# Tuning a minibinder against the protease subunit ClpQ

The binder covers a surface with three parts: a helix mixing nonpolar and charged side chains, an exposed strand edge, and a partly hydrophobic N-terminal loop. They belong to a putative ATP-dependent protease subunit, ClpQ, from Apicomplexa. All structures and binding outcomes here are computed, not measured in a lab.

Target sequence: MFFKSLSNIVKPRKQITTAIQRSYFSDSGKIVIPRHGTTILCVRKNNEVCLIGDGMVSQGTMIVKGNAKKIRRLKDNILMGFAGATADCFTLLDKFETKIDEYPNQLLRSCVELAKLWRTDRYLRHLEAVLIVADKDTLLEVTGNGDVLEPSGNVLGTGSGGPYAIAAARALYDIENLSAKDIAYKAMNIAADMCCHTNHNFICETL

Starting binder, 79 residues: MLTKREMAERVQRAIEEGNTDVGDLFSRAFRAFLRLAREEGKAIRLSFAEKRFFVIAGENEAALTLDELEAIFDSPAYQ

Predicted starting complex, target first:
Amino acid sequence: MFFKSLSNIVKPRKQITTAIQRSYFSDSGKIVIPRHGTTILCVRKNNEVCLIGDGMVSQGTMIVKGNAKKIRRLKDNILMGFAGATADCFTLLDKFETKIDEYPNQLLRSCVELAKLWRTDRYLRHLEAVLIVADKDTLLEVTGNGDVLEPSGNVLGTGSGGPYAIAAARALYDIENLSAKDIAYKAMNIAADMCCHTNHNFICETL
Amino acid sequence: MLTKREMAERVQRAIEEGNTDVGDLFSRAFRAFLRLAREEGKAIRLSFAEKRFFVIAGENEAALTLDELEAIFDSPAYQ
């Protein structure tokens, strides 16, 4: 056991997806009805990586947009997507592209630099979103708190329908003849049927 | 030439100060940490707000100690 510190479990970790869990209130305690960004799922299986997201943007019960494009392919070898409360996430994606260009072939470094920028930037630091980034070897989650997370396992999901998509993907994962893409589409369809903030207008990219 | 202890201290300081541009040392250490955590089925978290690497097991997490960080440089994952 390499990590001896875990044998003396010092404290429970906080939920890392808390930004999504606070959809009805601001930090000031005022009632705020934020825009829900989307549901994002990433599945890694048999040397295939699939990142899929829906097109929904909602504000309370109102559909603001049904065809938002929150998944992007960069340099043919990097997939990225975001889930969050605002369309300003496109600014976040543009900033990340700049970091990718600045540090070619150094995805982990680009994520670290984005986490630093996102935490301190006057406008971005208030953005409640999660960025998911993947290449052939790496699956990372970046947040505005200055965190870079790699999950254990081959399924990562976030956003309003994330829990439904994750559960479905995990249940399907061991079915031998299902590819990462097959699992991703099936899981997202289940999430869209269950989550009122998730539609069936999916965009999927694979590596 | 840095000792493994000095490398670990530099990586920890880079997190604390937010100065991760100190060459390849930080990136290689982080990549090795990722690889070691994967081998044990653990999640990991780098936090600039909390100024530490964390290793995660289910509902619990622990900050990576300086001894553990030093041991990364002895591991095959670093090479």
């Amino acid at each position: 056991m390499f990590f001896k510190s875990l044998s003396n479990i010092v404290k429970p970790r906080k939920q890392i997806t808390t930004a999504i869990q606070r959809s009805y209130f601001s930090d000031s305690g005022k009632i705020v009805i934020p825009r829900h960004g989307t549901t994002i799922l990433c599945v890694r299986k048999n040397n295939e990586v699939c990142l899929i997201g829906d097109g929904m943007v909602s504000q309370g019960t109102m559909i603001v947009k049904g065809n938002a494009k929150k998944i992007r392919r960069l340099k043919d070898n990097i997939l990225m997507g975001f889930a969050g409360a605002t369309a300003d996430c496109f600014t976040l994606l543009d900033k990340f592209e700049t970091k990718i260009d600045e540090y070619p072939n150094q995805l982990l470094r680009s994520c670290v630099e984005l986490a630093k920028l996102w935490r301190t930037d006057r406008y971005l630091r208030h953005l409640e979103a999660v960025l998911i980034v993947a290449d052939k070897d790496t699956l990372l989650e970046v947040t505005g708190n200055g965190d870079v997370l790699e999950p254990s396992g081959n399924v990562l999901g976030t956003g309003s329908g994330g829990p439904y998509a994750i559960a479905a993907a995990r249940a399907l994962y061991d079915i031998e003849n299902l590819s990462a893409k097959d699992i991703a589409y099936k899981a997202m369809n289940i999430a869209a049927d269950m989550c009122c903030h998730t539609n069936h207008n999916f965009i999927c990219e694979t590596l | 030439m840095l000792t493994k202890r000095e490398m670990a201290e530099r990586v920890q300081r880079a997190i604390e100060e937010g100065n991760t541009d100190v060459g390849d040392l930080f990136s290689r250490a982080f990549r090795a940490f990722l690889r070691l955590a994967r081998e044990e089925g653990k999640a990991i978290r780098l936090s600039f707000a909390e100024k530490r690497f964390f290793v995660i097991a289910g509902e619990n997490e622990a900050a990576l100690t300086l001894d553990e960080l030093e041991a990364i440089f002895d591991s095959p994952a670093y090479q």

Each round mutates the current lead, the best binder so far.

## Round 1: Arg31→His and Arg45→Lys

With Arg31→His and Arg45→Lys, the target is predicted to be held more weakly. Binder Lys45 keeps the salt bridge to target Asp147, while His31 gives up a glancing contact with target Leu108. The binder shifts, losing hydrogen bonds to target Glu113 and Lys116. Neither mutation can be blamed alone, and the starting design stays.

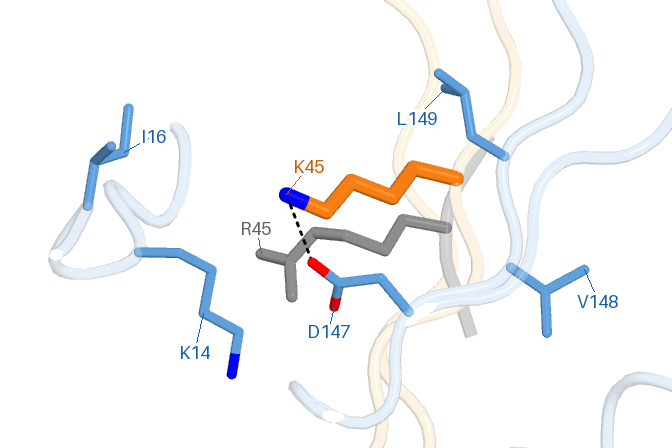
Arg45→Lys near target Asp147, with the old side chain gray, the new one orange and target residues blue. These views use one predicted model apiece and draw its polar contacts as dashes; only those that persist from model to model count as bonds in the text.

## Round 2: Arg38→Lys and Asn60→Phe

The computed effect of Arg38→Lys with Asn60→Phe is strongly unfavorable. Lysine still pairs with target Glu150, but loses arginine's hydrogen bond to the target Asp137 backbone and sits near target Arg44, which may repel it. The phenylalanine finds no lasting partner, and the binder moves.

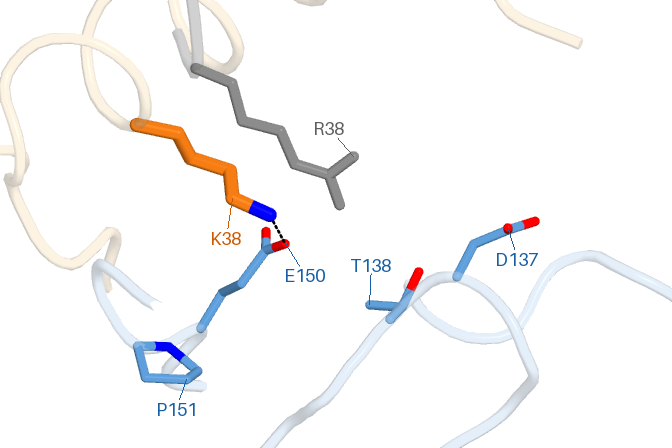
Arg38→Lys near target Asp137 and Glu150.

## Round 3: Phe33→Ser and Lys42→Arg

For modelled binding, Phe33→Ser with Lys42→Arg is detrimental. The old side chains rest against target Phe3 and Leu6, respectively. Both contacts disappear as the binder repositions, suggesting a poorer hold on the target's hydrophobic N-terminus.

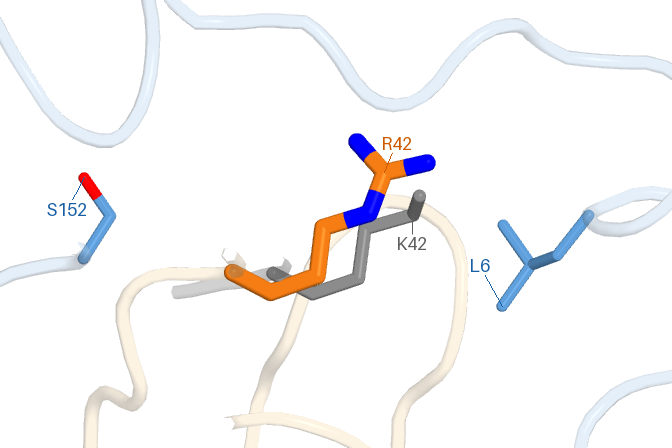
Lys42→Arg with target Leu6 and Ser152.

## Round 4: Ala49→Ser and Ala62→Gly

Next come Ala49→Ser and Ala62→Gly, giving a much looser predicted binder than the current lead. Binder position 49 remains peripheral. In the binder's third strand, glycine removes the methyl group lying against target Ser5 and Leu6, and may also make the strand floppier.

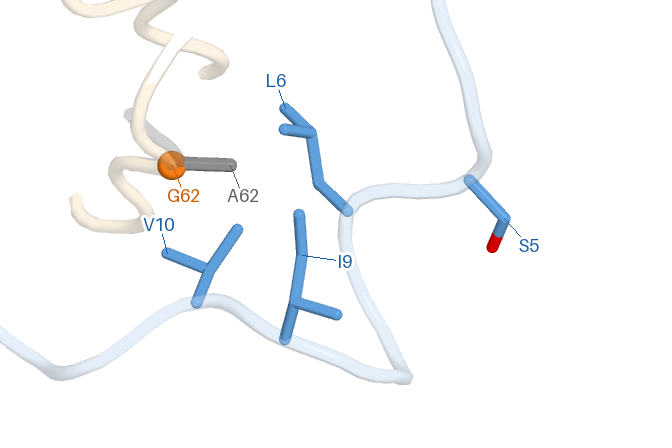
Ala62→Gly near target Ser5, Leu6 and Ile9.

## Round 5: Phe26→Leu and Asn60→Pro

Incorporating Phe26→Leu and Asn60→Pro is expected to reduce affinity sharply. In the lead, binder Phe26 contacts target Val112, while Asn60 only brushes the target's N-terminal loop. The variant cannot be placed reliably, so its contacts are unknown. Proline, lacking a backbone NH, might disrupt the binder's third strand.

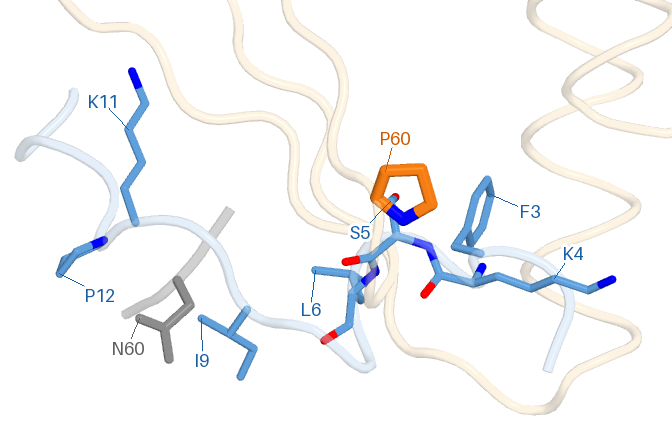
Asn60→Pro overlaid on the lead's pose, with target Lys11 and Pro12.

## Round 6: Ser27→Asp and Ala62→Arg

The likely effect of Ser27→Asp with Ala62→Arg is stronger binding, as modelled. Binder position 27 only grazes target Leu108 and Arg109 either way. Binder Arg62 keeps contact with target Leu6, reaches target Ile9 and hydrogen-bonds to the target Lys4 backbone. That reach is a plausible cause, though it is not isolated. Both mutations carry forward.

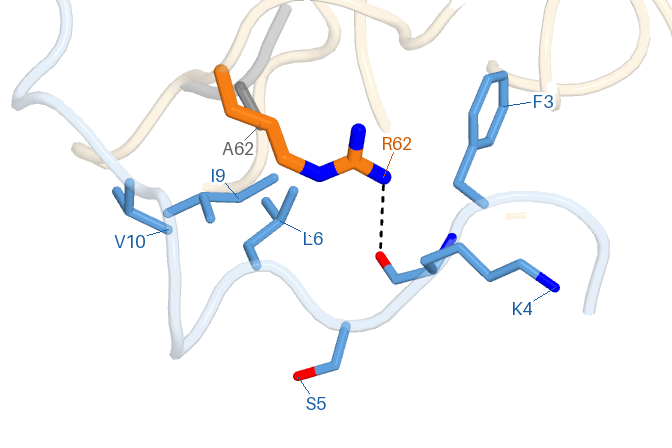
Ala62→Arg near target Lys4, Leu6 and Ile9.

## Round 7: Val22→Thr and Asp27→Trp

Adopt Val22→Thr and Asp27→Trp, and the target is predicted to be held more tightly. Binder position 22 makes no consistent contact before or after. Trp27, on the binder's second helix, lies against target Arg109 and Val112, while binder Phe26 loses its packing there. A broad indole ring plausibly suits both valine and arginine's long side chain. This becomes the current lead.

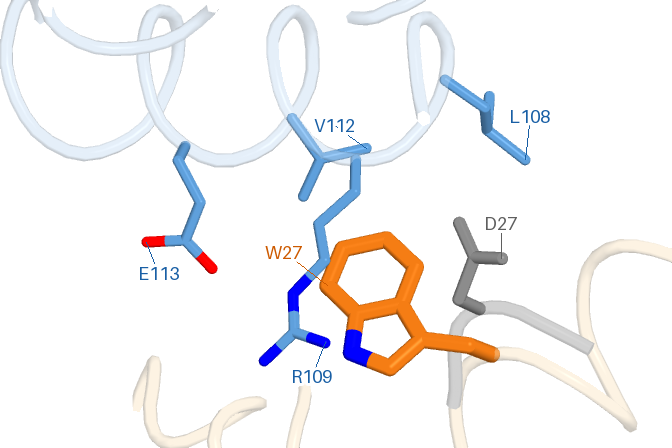
Asp27→Trp near target Arg109 and Val112.

## Round 8: Ala37→Asp and Arg62→Lys

The prediction for Ala37→Asp with Arg62→Lys is strongly unfavorable. Aspartate loses alanine's contact with target Phe3, and lysine loses arginine's with target Leu6 and Ile9. Binder Phe33 and Leu36 also let go of that loop. A carboxylate beside an aromatic ring may be costly, though either mutation could be responsible.

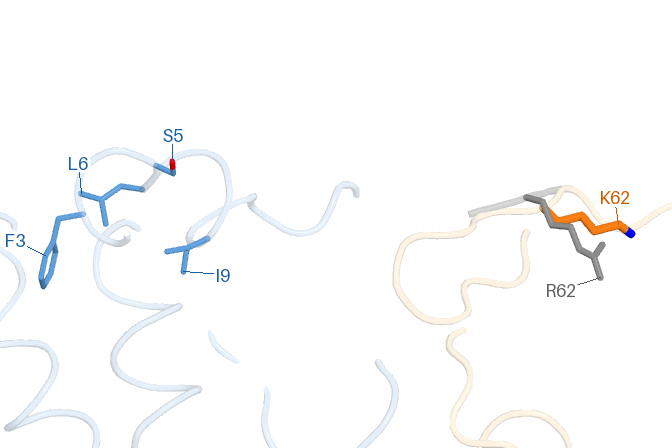
Arg62→Lys with target Leu6 and Ile9.

## Round 9: Trp27→Ser

For predicted binding, Trp27→Ser is detrimental. Serine only skims the target helix where tryptophan covers Arg109 and Val112. Binder Phe26 regains target Val112, apparently without making up the difference. This single mutation isolates tryptophan's advantage over the original serine, and Trp27 stays.

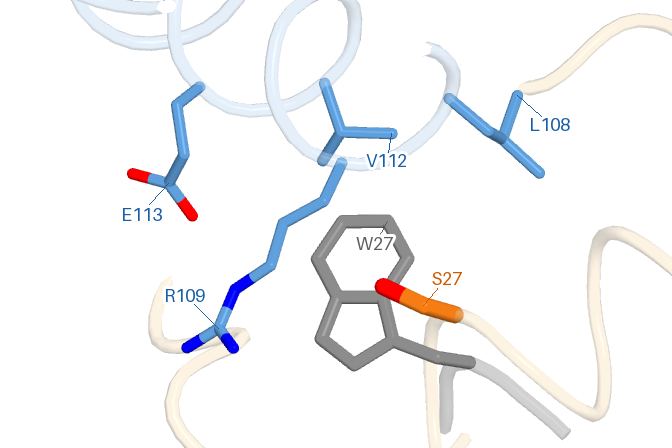
Trp27→Ser near target Leu108, Arg109 and Val112.

## Round 10: Lys42→Phe and Arg62→Gln

Here the mutations are Lys42→Phe and Arg62→Gln, and modelled binding is about as tight as the current lead's. Phenylalanine keeps lysine's contact with target Phe3 but not Leu6. Glutamine still reaches target Leu6 and Ile9, suggesting that packing matters more than positive charge at binder position 62. Neither is kept.

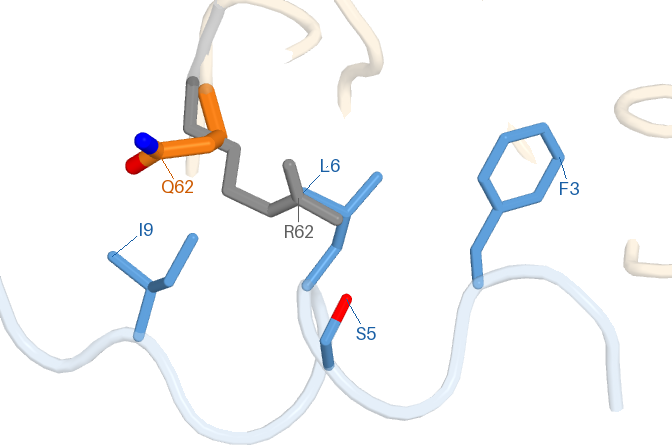
Arg62→Gln near target Leu6 and Ile9.

## Round 11: Glu40→Arg and Leu46→Val

Introducing Glu40→Arg and Leu46→Val reduces predicted affinity. Binder Glu40 hydrogen-bonds to the backbone of target Phe2 and Phe3, whereas arginine makes no lasting contact. Binder Val46 keeps the backbone pairing with target Val148 but, being shorter, no longer reaches target Val112. Either loss could contribute.

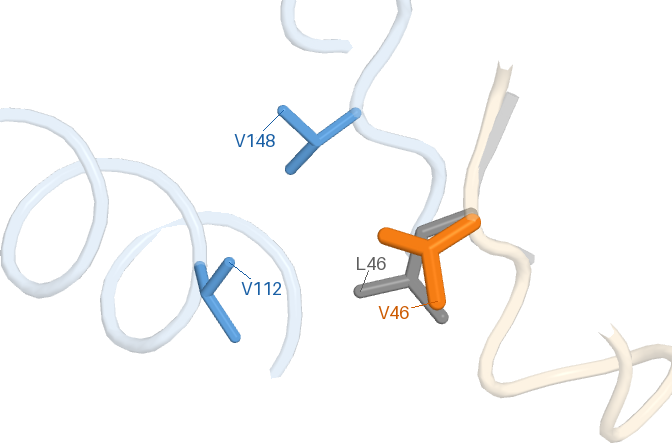
Leu46→Val with target Val112 and Val148.

## Round 12: Ile44→Gly

The expected effect of Ile44→Gly is that binding gets stronger. This residue in the binder's first strand pairs with target Glu150 through its backbone both before and after, so the local contacts don't explain the gain. Elsewhere, binder Arg31 gains target Leu108, and binder Asp21 loses both a salt bridge to target Arg109 and a like-charge approach to target Glu113. Gly44 joins the lead.

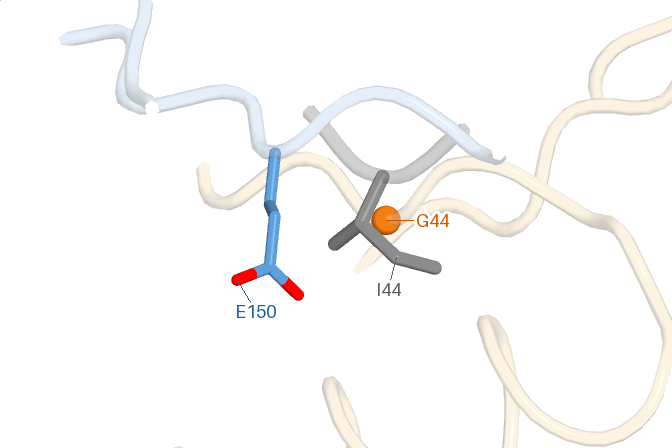
Ile44→Gly beside target Glu150.

## Round 13: Ala43→Arg and Gly44→Ala

Should Ala43→Arg and Gly44→Ala be adopted, the predicted hold on the target is far weaker. Backbone pairing survives, and arginine touches target Ser152 as well as Pro151. However, binder Arg31 and Leu34 lose target Leu108 and Glu150, respectively. Extra bulk on the strand may disturb how the binder's helix sits.

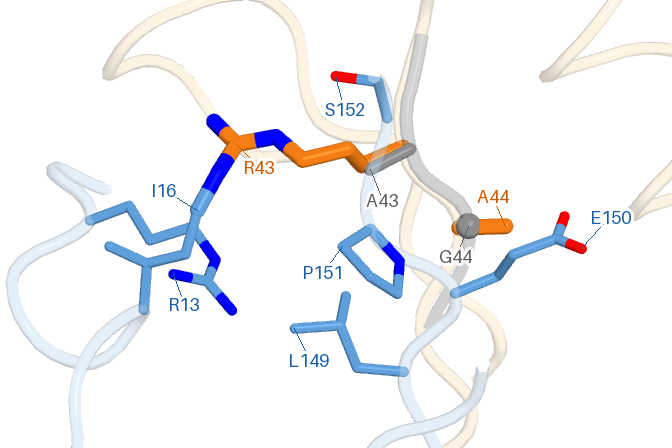
Ala43→Arg and Gly44→Ala near target Glu150, Pro151 and Ser152.

## Round 14: Phe26→Tyr and Arg45→Glu

Phe26→Tyr with Arg45→Glu has a strongly unfavorable computed effect. In the lead, binder Phe26 is only marginally in contact, while binder Arg45 forms a salt bridge with target Asp147. Glutamate could turn that attraction into repulsion, but no dependable model of the complex emerges to confirm it.

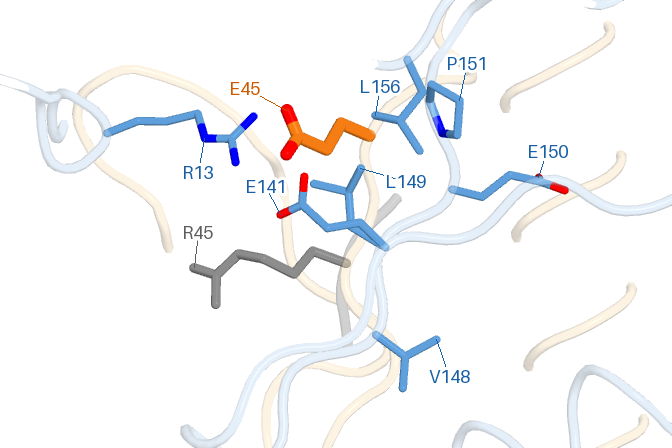
Arg45→Glu overlaid on the lead's pose, with target Val148, Leu149 and Glu150.

## Round 15: Ala43→Asn

For modelled binding, Ala43→Asn is roughly neutral. Asparagine keeps the contact with target Pro151 and adds hydrogen bonds to target Ser152, while some packing elsewhere is lost. The new bonds may merely replace ones made with water. Binder Ala43 stays.

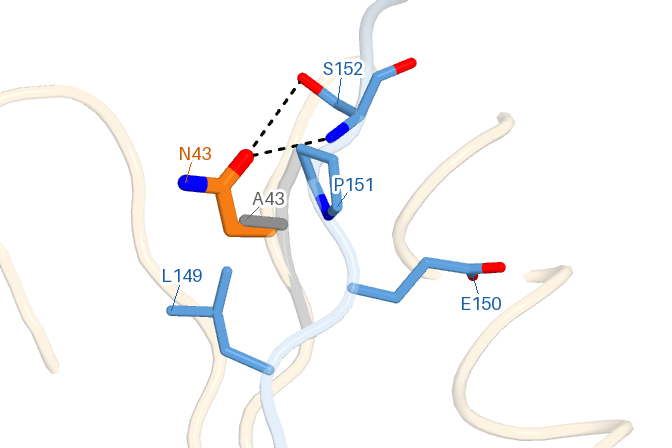
Ala43→Asn near target Pro151 and Ser152.

## Round 16: Asn60→Met and Ile72→Tyr

The pair under test is Asn60→Met and Ile72→Tyr, and predicted binding is far looser than the current lead's. Beforehand, binder Asn60 meets target Val10, and Ile72, on the binder's third helix, meets target Phe2. Tyrosine might crowd that spot, but the variant's placement is too uncertain to tell.

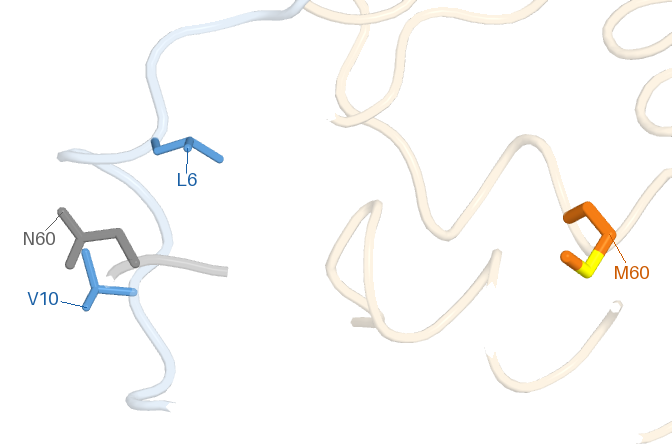
Asn60→Met overlaid on the lead's pose, with target Leu6 and Val10.

## Round 17: Trp27→Met and Glu40→Asp

Incorporating Trp27→Met and Glu40→Asp is expected to leave affinity about the same. Methionine covers target Arg109 and Val112, as tryptophan does, and adds target Leu108. The shorter aspartate loses glutamate's hold on the target's N-terminus. Both may be tolerated, or their effects may cancel. The lead is unchanged.

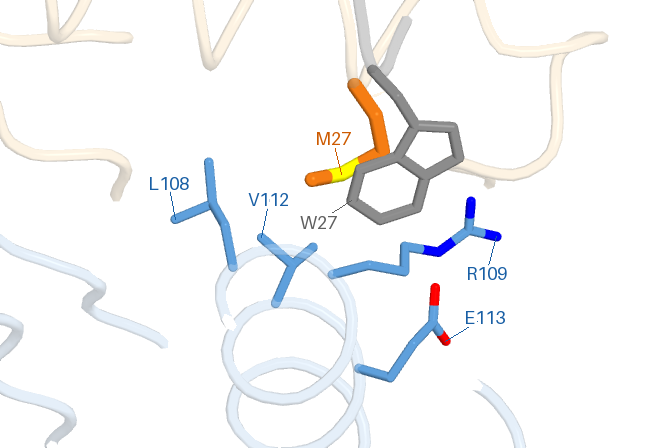
Trp27→Met near target Leu108, Arg109 and Val112.

## The resulting design

The best design comes from round 12 and carries Val22→Thr, Ser27→Trp, Ile44→Gly and Ala62→Arg. It is predicted to bind far better than the start, with a confidently modelled interface.

Final sequence: MLTKREMAERVQRAIEEGNTDTGDLFWRAFRAFLRLAREEGKAGRLSFAEKRFFVIAGENERALTLDELEAIFDSPAYQ

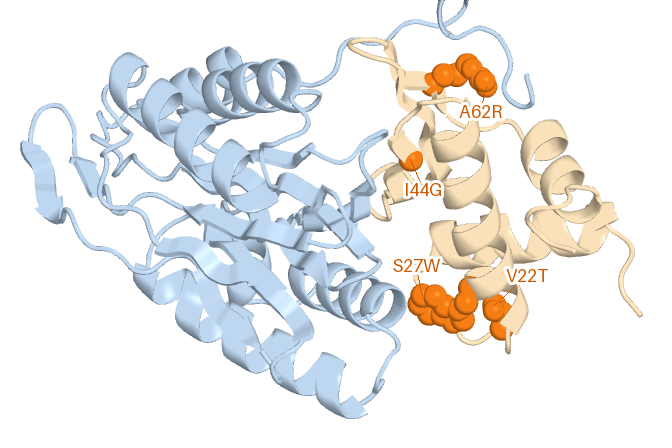
The final complex, with the target pale blue, the binder pale orange and side chains that differ from the start as orange spheres.

## What this target wants

Against the target helix, around Leu108 and Val112, the predictions favor large nonpolar side chains. Binder Trp27 has the clearest support, with methionine a possible substitute. Binder Phe30, Leu34, Leu46 and Phe48 complete that patch.

Along the target's strand edge, the favored models pair backbones through binder positions 44, 46 and 48. They prefer glycine to isoleucine at 44 and keep binder Arg45 opposite target Asp147.

Around target Phe2 and Phe3, they keep a hydrophobic cradle that includes binder Phe33, Leu36, Ala37 and Ile72, with binder Glu40 supplying hydrogen bonds. At binder position 62, arginine or perhaps glutamine provides the reach to target Leu6 and Ile9.

The predictions disfavor binders with acids at 37 or 45, smaller side chains at 33 or 46, glycine or lysine at 62, added bulk at 43 and 44 together, or the replacements tried for Asn60. All of those warnings come from paired mutations, so treat each as provisional.